The surface that this binder covers is made mostly of loops, with strand residues among them, and it mixes prolines and aromatic rings with exposed backbone and a few charges. It belongs to a YbhB/YbcL family Raf kinase inhibitor-like protein from the bacterial candidate phyla. All structures and outcomes here come from computation, and none has been checked by experiment.

Target sequence: MKLTSPAFEQSGAIPTRYTCQGGDVSPPLAIADVPDGTKSLALIVDDPDAPVGLWVHWLVWNLDPTLTEIPAGTVPRGGVEGTTSAKTTGYHGPCPPDREHRYYFKVFALDTLLELPPSTAKADLEAAMEGHIVNHAELMGRYEQT

Starting binder, a 90-residue minibinder: QSPRERLRRIQAAVEMIKDLVVRGEYDVLAEKVREIEEVEREAREVVERYLGDDPEARRFLRRFELFVRVLRNFLERWRRSGGKAELRLG

Predicted structure:
Amino acid sequence: MKLTSPAFEQSGAIPTRYTCQGGDVSPPLAIADVPDGTKSLALIVDDPDAPVGLWVHWLVWNLDPTLTEIPAGTVPRGGVEGTTSAKTTGYHGPCPPDREHRYYFKVFALDTLLELPPSTAKADLEAAMEGHIVNHAELMGRYEQT
Amino acid sequence: QSPRERLRRIQAAVEMIKDLVVRGEYDVLAEKVREIEEVEREAREVVERYLGDDPEARRFLRRFELFVRVLRNFLERWRRSGGKAELRLG
């Protein structure tokens, strides 16, 4: 399973458009080699470099397992967006207050759909995914405010 | 109490403050701003006077000072907006 972006390379800089200093919209993503029998995809974007430790930027689940692309600034087809560390739903772009932070885009192939409300935060999403993950992939991007 | 024991107690206090942020307990945090600033002052004293050669201690202090500054500025905006400001730490 593989996760890439046409907007930035692995370990590369996230373009300003996808951050608080630009459009604050989700970057485009490409997904490949999803295992046969996958029932849904889940997406977690988080930042381990925040002053409080981990900052959650995006949660999505129940994505169509046949997706090969997620266009910039779109809510993925069939996906439910969860509650980020900002206490809002939807993509919350990089906005590091101090220095360059690393942003991990993680996609998970699940053998089930999840019945979770949009108020769901990362810990409860991960608990619901436990025992259902058949594969995963990761893409890391960096950002520092100018 | 040793500098290391003081630092450990400060780190435990910082973890409690972080937990309030994670839970969104902004009204509790707003009531405790003065206490949070006192923890920051003690952290600065301990690290600068006794642990200045320890890069881990210095890193902890810099991150905590930043955290307090961002949190204080956010809580001011949050109160002024009637709870509509968003916290951005990442």

The binder's first helix meets the target's Val52 and Lys87, and its third helix lies across the target's Pro51, Val52 and Asp98. Its C-terminal tail, Glu86 to Gly90, runs past the target's Trp55, His92 and Cys95. Each step mutates the running best, initially this starting design, and is compared with it.

The first step is R63K/R88Y/G90A. Arg63, in the third helix, hydrogen-bonds to the backbone of the target's Asp49. In the tail, Arg88 forms a salt bridge with the target's Asp24, hydrogen-bonds to His92 and the Gly93 backbone, and rests against Cys20, His92 and Cys95, while Gly90 makes a backbone hydrogen bond with Cys95. Taken as a set, the mutations appear to disfavor predicted binding strongly. The variant has no reliable placement on the target. Tyrosine cannot supply arginine's charge, a plausible cause, though the three changes cannot be separated.

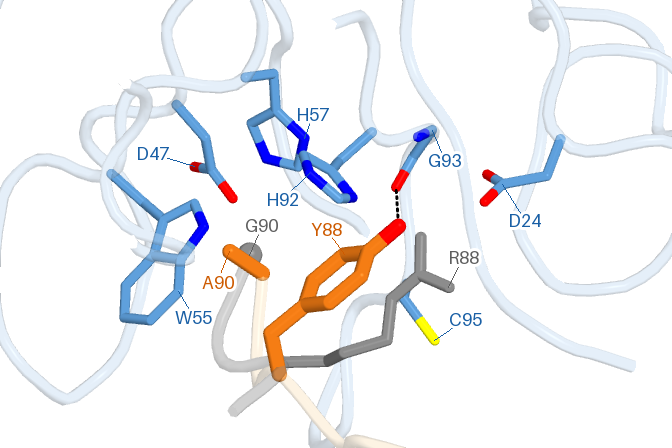
G90A and R88Y near the target's Asp24, Trp55, His92 and Cys95, with old side chains gray, new ones orange and target residues blue. These views use one predicted model apiece and draw its polar contacts as dashes; the text counts only contacts that most of the models share.

Next comes E38R/R63E/R72K/R79K, in the second and third helices. Only Arg63 has a steady contact, its bond to the target's Asp49 backbone, and it also sits near the target's positively charged Arg99. For this binder, the combination is predicted to help binding, and it becomes the running best. None of the new residues holds a steady contact. Relief of repulsion from Arg99 may outweigh the lost hydrogen bond, but no variant tests R63E alone.

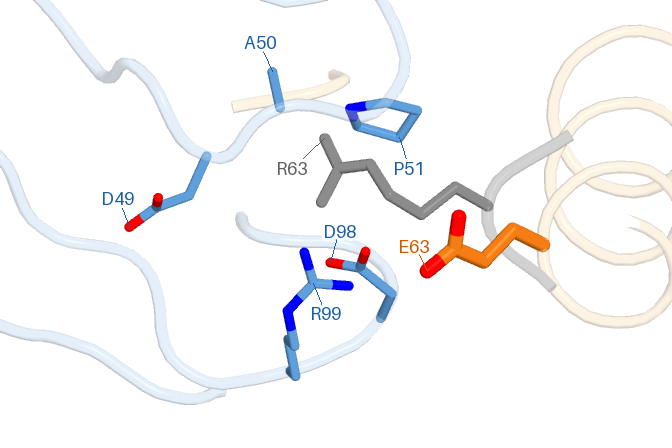
R63E with the target's Asp49, Pro51, Asp98 and Arg99.

In G24E/L87Y/R88T, the binder's loop residue Gly24 grazes the target's Lys87, Leu87 leans on the target's Trp55, and Arg88 holds its network around the target's Asp24. Relative to the running best, the modelled interaction is much weaker, and no dependable binding mode emerges. Threonine is short and uncharged, so a lost salt bridge is one likely contributor.

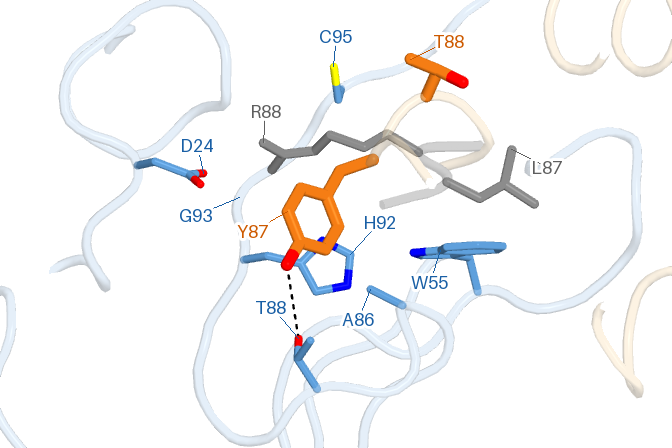
R88T and L87Y with the target's Asp24, Trp55, His92 and Cys95.

K32L changes a second-helix lysine that has no lasting contact with the target. Evaluated for its effect on predicted binding, it comes out about neutral and is not kept. Leucine makes no contact either, as suits a position outside the interface.

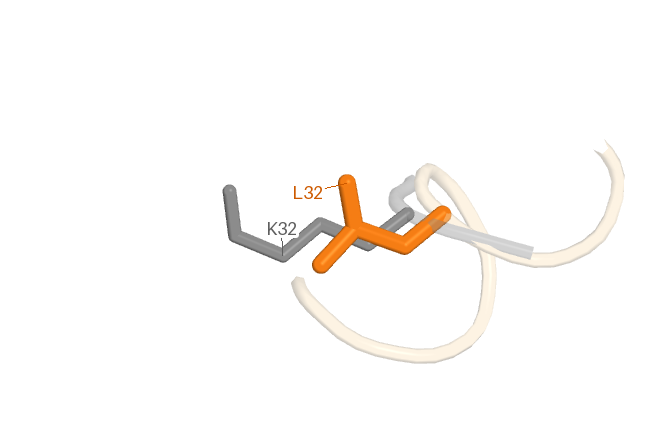
K32L, with no target residue close enough to draw.

K18L/R88Y/L89S involves the first helix and the tail. Lys18 now hydrogen-bonds to the backbone of the target's Pro51 as well as touching Val52, Arg88 pairs with the target's Asp24, and Leu89 nestles against the target's Val52 and Trp55. The predicted call is sharply reduced binding, with the binder's position left uncertain. Serine offers little to a nonpolar patch, and that loss probably compounds the loss of arginine.

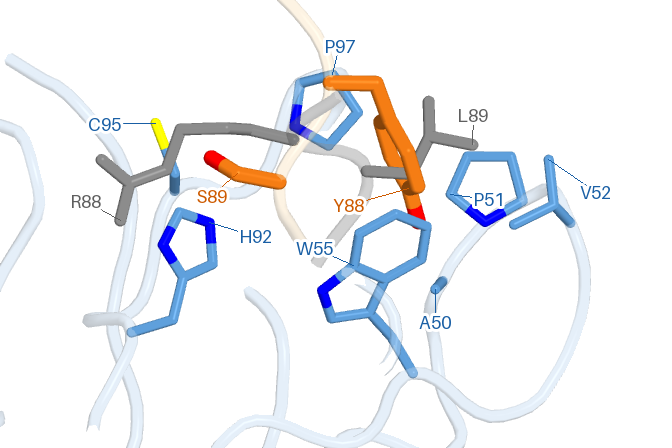
R88Y and L89S with the target's Val52, Trp55, His92 and Cys95.

E86A/L87S/L89R lies wholly in the tail, where Glu86 touches the target's Thr88 and both leucines touch its Trp55. Under these mutations, predicted affinity falls steeply, and no credible complex forms. Arg88 is still present, so it is evidently not sufficient. The broad indole of Trp55 probably favors leucines over a small polar residue and a charged one.

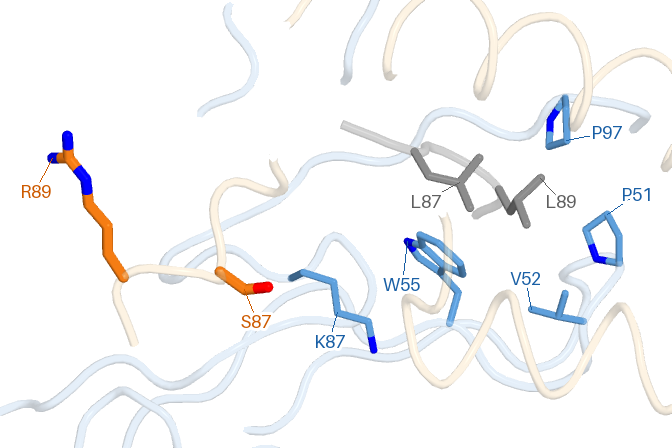
L89R and L87S, laid onto the earlier design's pose, with the target's Val52, Trp55 and Lys87.

N73D replaces a third-helix asparagine that makes no steady contact with the target. Taken on its own, it appears to favor predicted binding, and it joins the running best. The aspartate is no more engaged, so the contacts do not explain the gain.

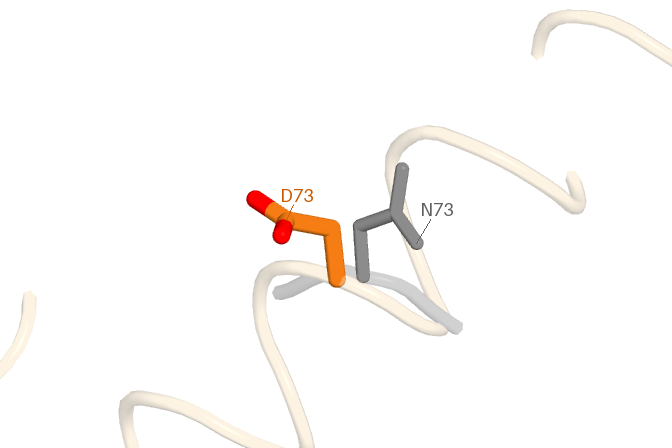
N73D, with no target residue in drawing range.

K18R/L66A/V70A/L89H spans two helices and the tail. Lys18 contacts the target's Pro51 and Val52, Leu66 meets its Asp98, Val70 brushes its Pro97, and Leu89 covers its Val52 and Trp55. For this binder, the set is predicted to hinder binding severely. His89 touches the target's Pro51, Val52 and Trp55 and hydrogen-bonds to the Val52 backbone, and Ala70 reaches Pro51, but Arg18 and Ala66 disengage. The binder's Gly24 and Tyr26 gain bonds to the target's Lys87 and Ser85, while its Val22 and Glu86 lose contacts. The new hydrogen bonds apparently cannot pay for the lost packing.

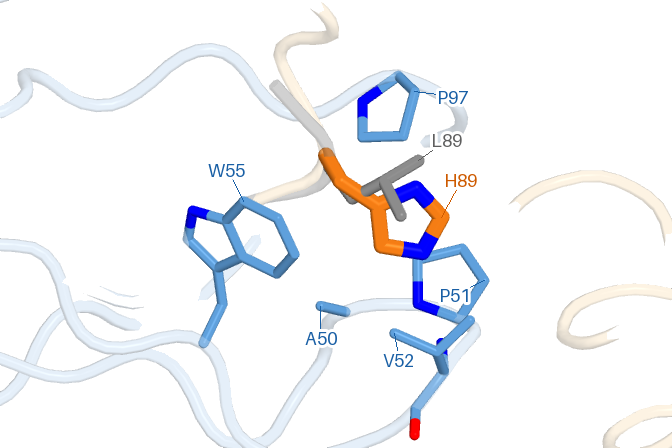
L89H with the target's Pro51, Val52, Trp55 and Pro97.

L66Q/E86N/L87Y/R88A alters residues that meet the target's Asp98, Thr88, Trp55 and Asp24, respectively. Relative to the running best, the computed interaction is far weaker, and the variant cannot be placed with confidence. Alanine offers neither arginine's reach nor its charge, although the other mutations may share the blame.

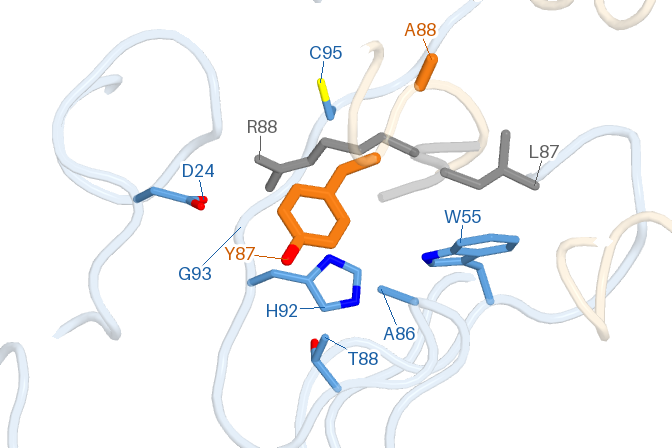
R88A and L87Y with the target's Asp24, Trp55, Thr88 and His92.

In K18R/L66R/L89E/G90Y, the outgoing residues touch the target's Pro51 and Val52 (Lys18), Asp98 (Leu66), Val52 and Trp55 (Leu89), and the Cys95 backbone (Gly90). On evaluation, the prediction for binding is highly unfavorable, with no settled arrangement of the two chains. A carboxylate against nonpolar side chains and a large ring in place of glycine are both plausible liabilities.

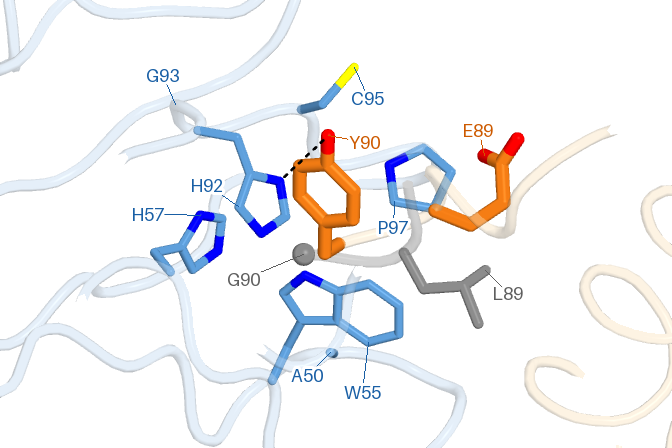
G90Y and L89E with the target's Trp55, His57, His92 and Cys95.

K18I isolates the lysine that bonds to the target's Pro51 backbone and lies against its Val52. The predicted call is reduced binding, so the lysine stays. Ile18 keeps the Val52 contact but cannot make the hydrogen bond. The binder's Val21 and Val22 also leave Val52, and a new bond from its Glu86 to the target's His92 seems not to compensate.

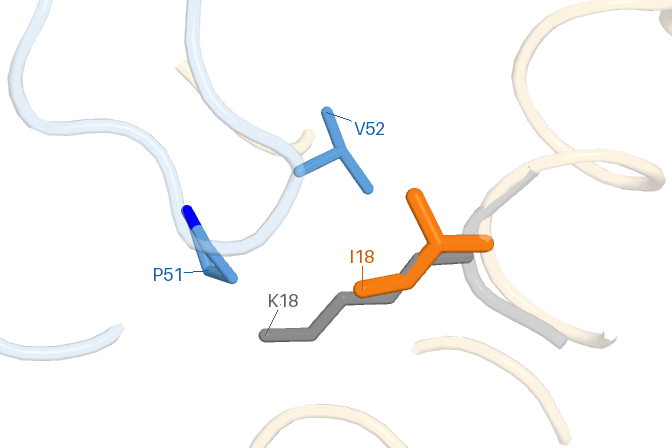
K18I with the target's Pro51 and Val52.

Q11E concerns a first-helix glutamine with no steady partner on the target. Under this mutation, predicted affinity hardly moves, and the running best is unchanged. The glutamate also finds no partner, so added negative charge is no automatic benefit.

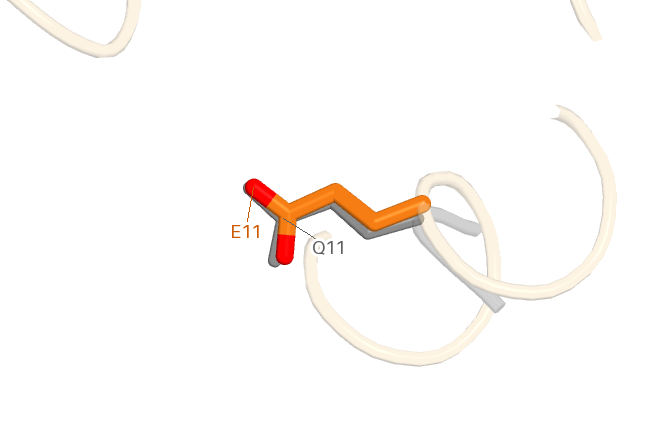
Q11E, with no target residue near enough to show.

G90R changes only the terminal glycine, whose backbone pairs with that of the target's Cys95. Taken on its own, it appears to disfavor predicted binding heavily, leaving no trustworthy model of the complex. Arginine has the same backbone groups, so the side chain is the likely problem. The space near the target's Trp55 and His57 may admit only glycine, which would also fit the variants carrying alanine and tyrosine.

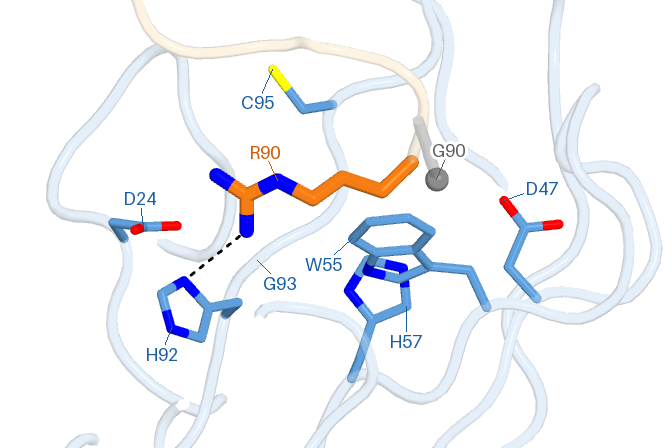
G90R with the target's Asp47, Trp55, His57 and Cys95.

L87H changes only the tail leucine that rests on the target's Trp55. For this binder, it is predicted to hinder binding greatly, and the docking becomes uncertain. Histidine, like the tyrosine and serine tried here, brings a polar group and a different shape. An aliphatic side chain may be needed to seat the tail.

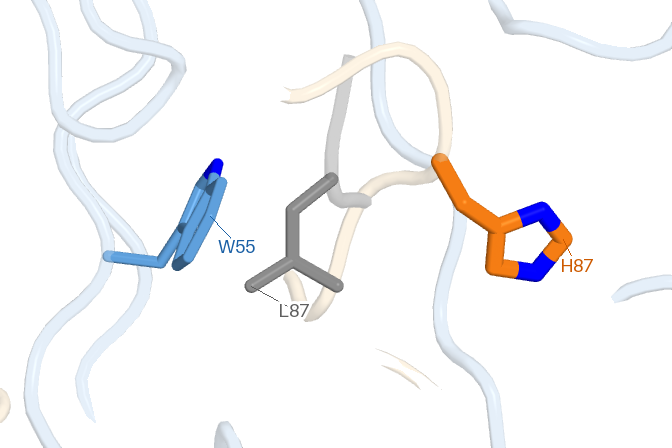
L87H with the target's Trp55.

In Y26F/L66I/V70A/G90S, Tyr26 of the second helix skims the target's Ser85 and Lys87, Leu66 and Val70 lie by its Asp98 and Pro97, and Gly90 bonds to its Cys95. Relative to the running best, the predicted interaction is much weaker, with no well-defined complex. The helix changes are fairly conservative, so suspicion falls on serine at position 90, though this step cannot prove it.

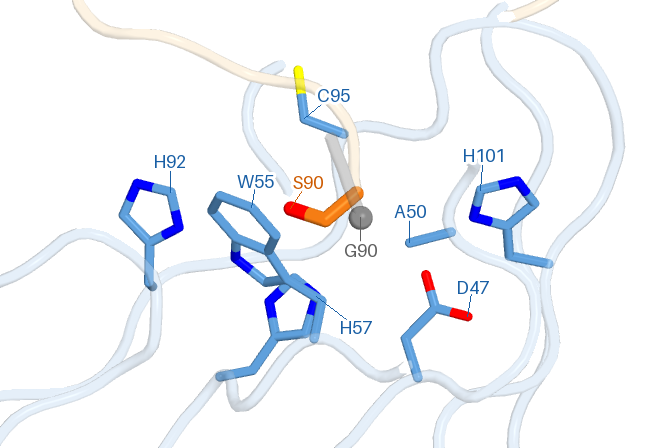
G90S with the target's Asp47, Trp55, His57 and His101.

K18I/K32L/V39L combines two earlier mutations with another in the second helix. Only Lys18 contacts the target, at Pro51 and Val52. Evaluated together, they give a favorable prediction for binding and become the running best. Ile18 touches the target's Val52, while Leu32 and Leu39 make no steady contact. The binder's Val21 and Val22 leave Val52, and Val22 trades its backbone bond to the target's Lys87 for packing against Trp55, Ala86 and Lys87. Since K18I alone scored worse and K32L was neutral, V39L or the combination may reseat the first helix.

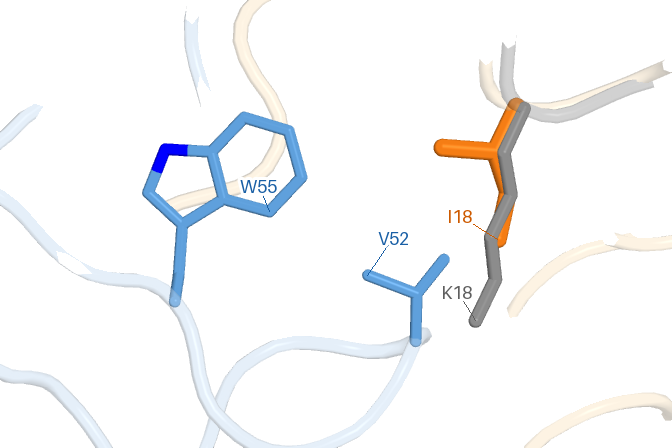
K18I with the target's Val52 and Trp55, the earlier binder laid onto the variant's pose.

V14D/L66D/K72R/G90R follows. Val14 and Lys72 have no steady contacts, Leu66 now lies against the target's Pro51, and the Gly90 backbone bonds to the target's Tyr103 as well as Cys95. The predicted call is a large reduction in binding, with no convincing fit. G90R was enough to do this earlier, and aspartate is probably a poor partner for a proline ring.

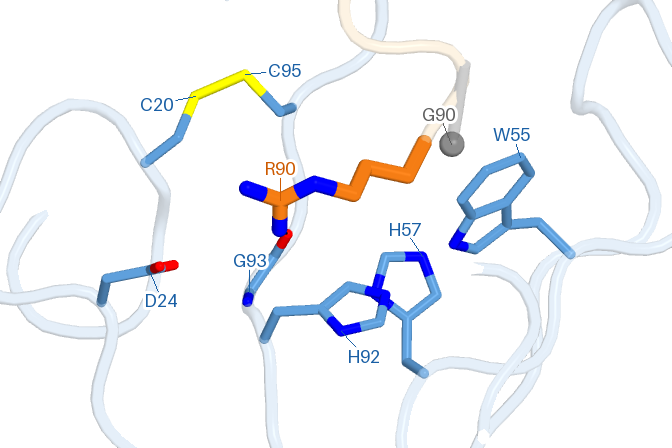
G90R with the target's Asp24, Trp55, His57 and Cys95.

I18L/R88M/L89W replaces Ile18, on the target's Val52, Arg88, in its network around the target's Asp24, and Leu89, on the target's Val52 and Trp55. Under these mutations, modelled affinity drops far. Met88 touches the target's Trp55, Ala86 and Cys95 but makes none of arginine's polar bonds. Trp89 covers the target's Pro51, Val52 and Trp55, while Leu18 only grazes Pro51 and Val52. The binder's Val22 loses its packing, its Val21 regains Val52, and its Glu63 pairs with the target's Arg99 but nears Asp98. Nonpolar bulk seems a poor substitute for the arginine's network.

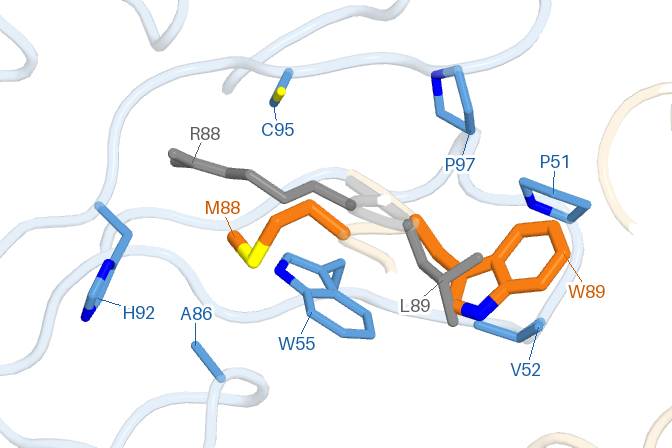
R88M and L89W with the target's Pro51, Val52, Trp55 and Cys95.

The best design overall carries K18I/K32L/E38R/V39L/R63E/R72K/N73D/R79K. It is predicted to bind far better than the start, with a confidently modelled interface.

Final binder: QSPRERLRRIQAAVEMIIDLVVRGEYDVLAELVREIERLEREAREVVERYLGDDPEARRFLREFELFVRVLKDFLERWKRSGGKAELRLG

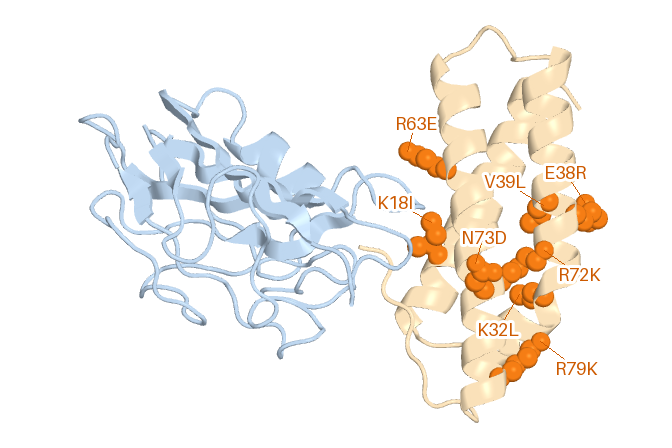
The whole final complex, target pale blue and binder pale orange, with side chains that differ from the start as orange spheres.

Above all, the predictions favor an intact tail. Position 88 calls for arginine to engage the target's Asp24, His92 and Gly93, and position 89 for leucine against its Val52 and Trp55, though neither was mutated alone. Position 90 calls for glycine, bonding through its backbone to the target's Cys95 and Tyr103. Leu87 is also worth keeping, even though it makes no steady contact in the final model.

Around the tail, the predictions favor nonpolar helix residues: Ile18 against the target's Val52, provided its companion mutations are present; Val22 against Trp55, Ala86 and Lys87; and Leu66, Phe67 and Val70 over Pro51, Val52 and Pro97. They argue against any side chain at position 90, polar replacements for the tail leucines and, more tentatively, a positive charge near the target's Arg99. The predicted gains all come from steps that change the helices, largely at positions with no direct contact, and leave the tail alone.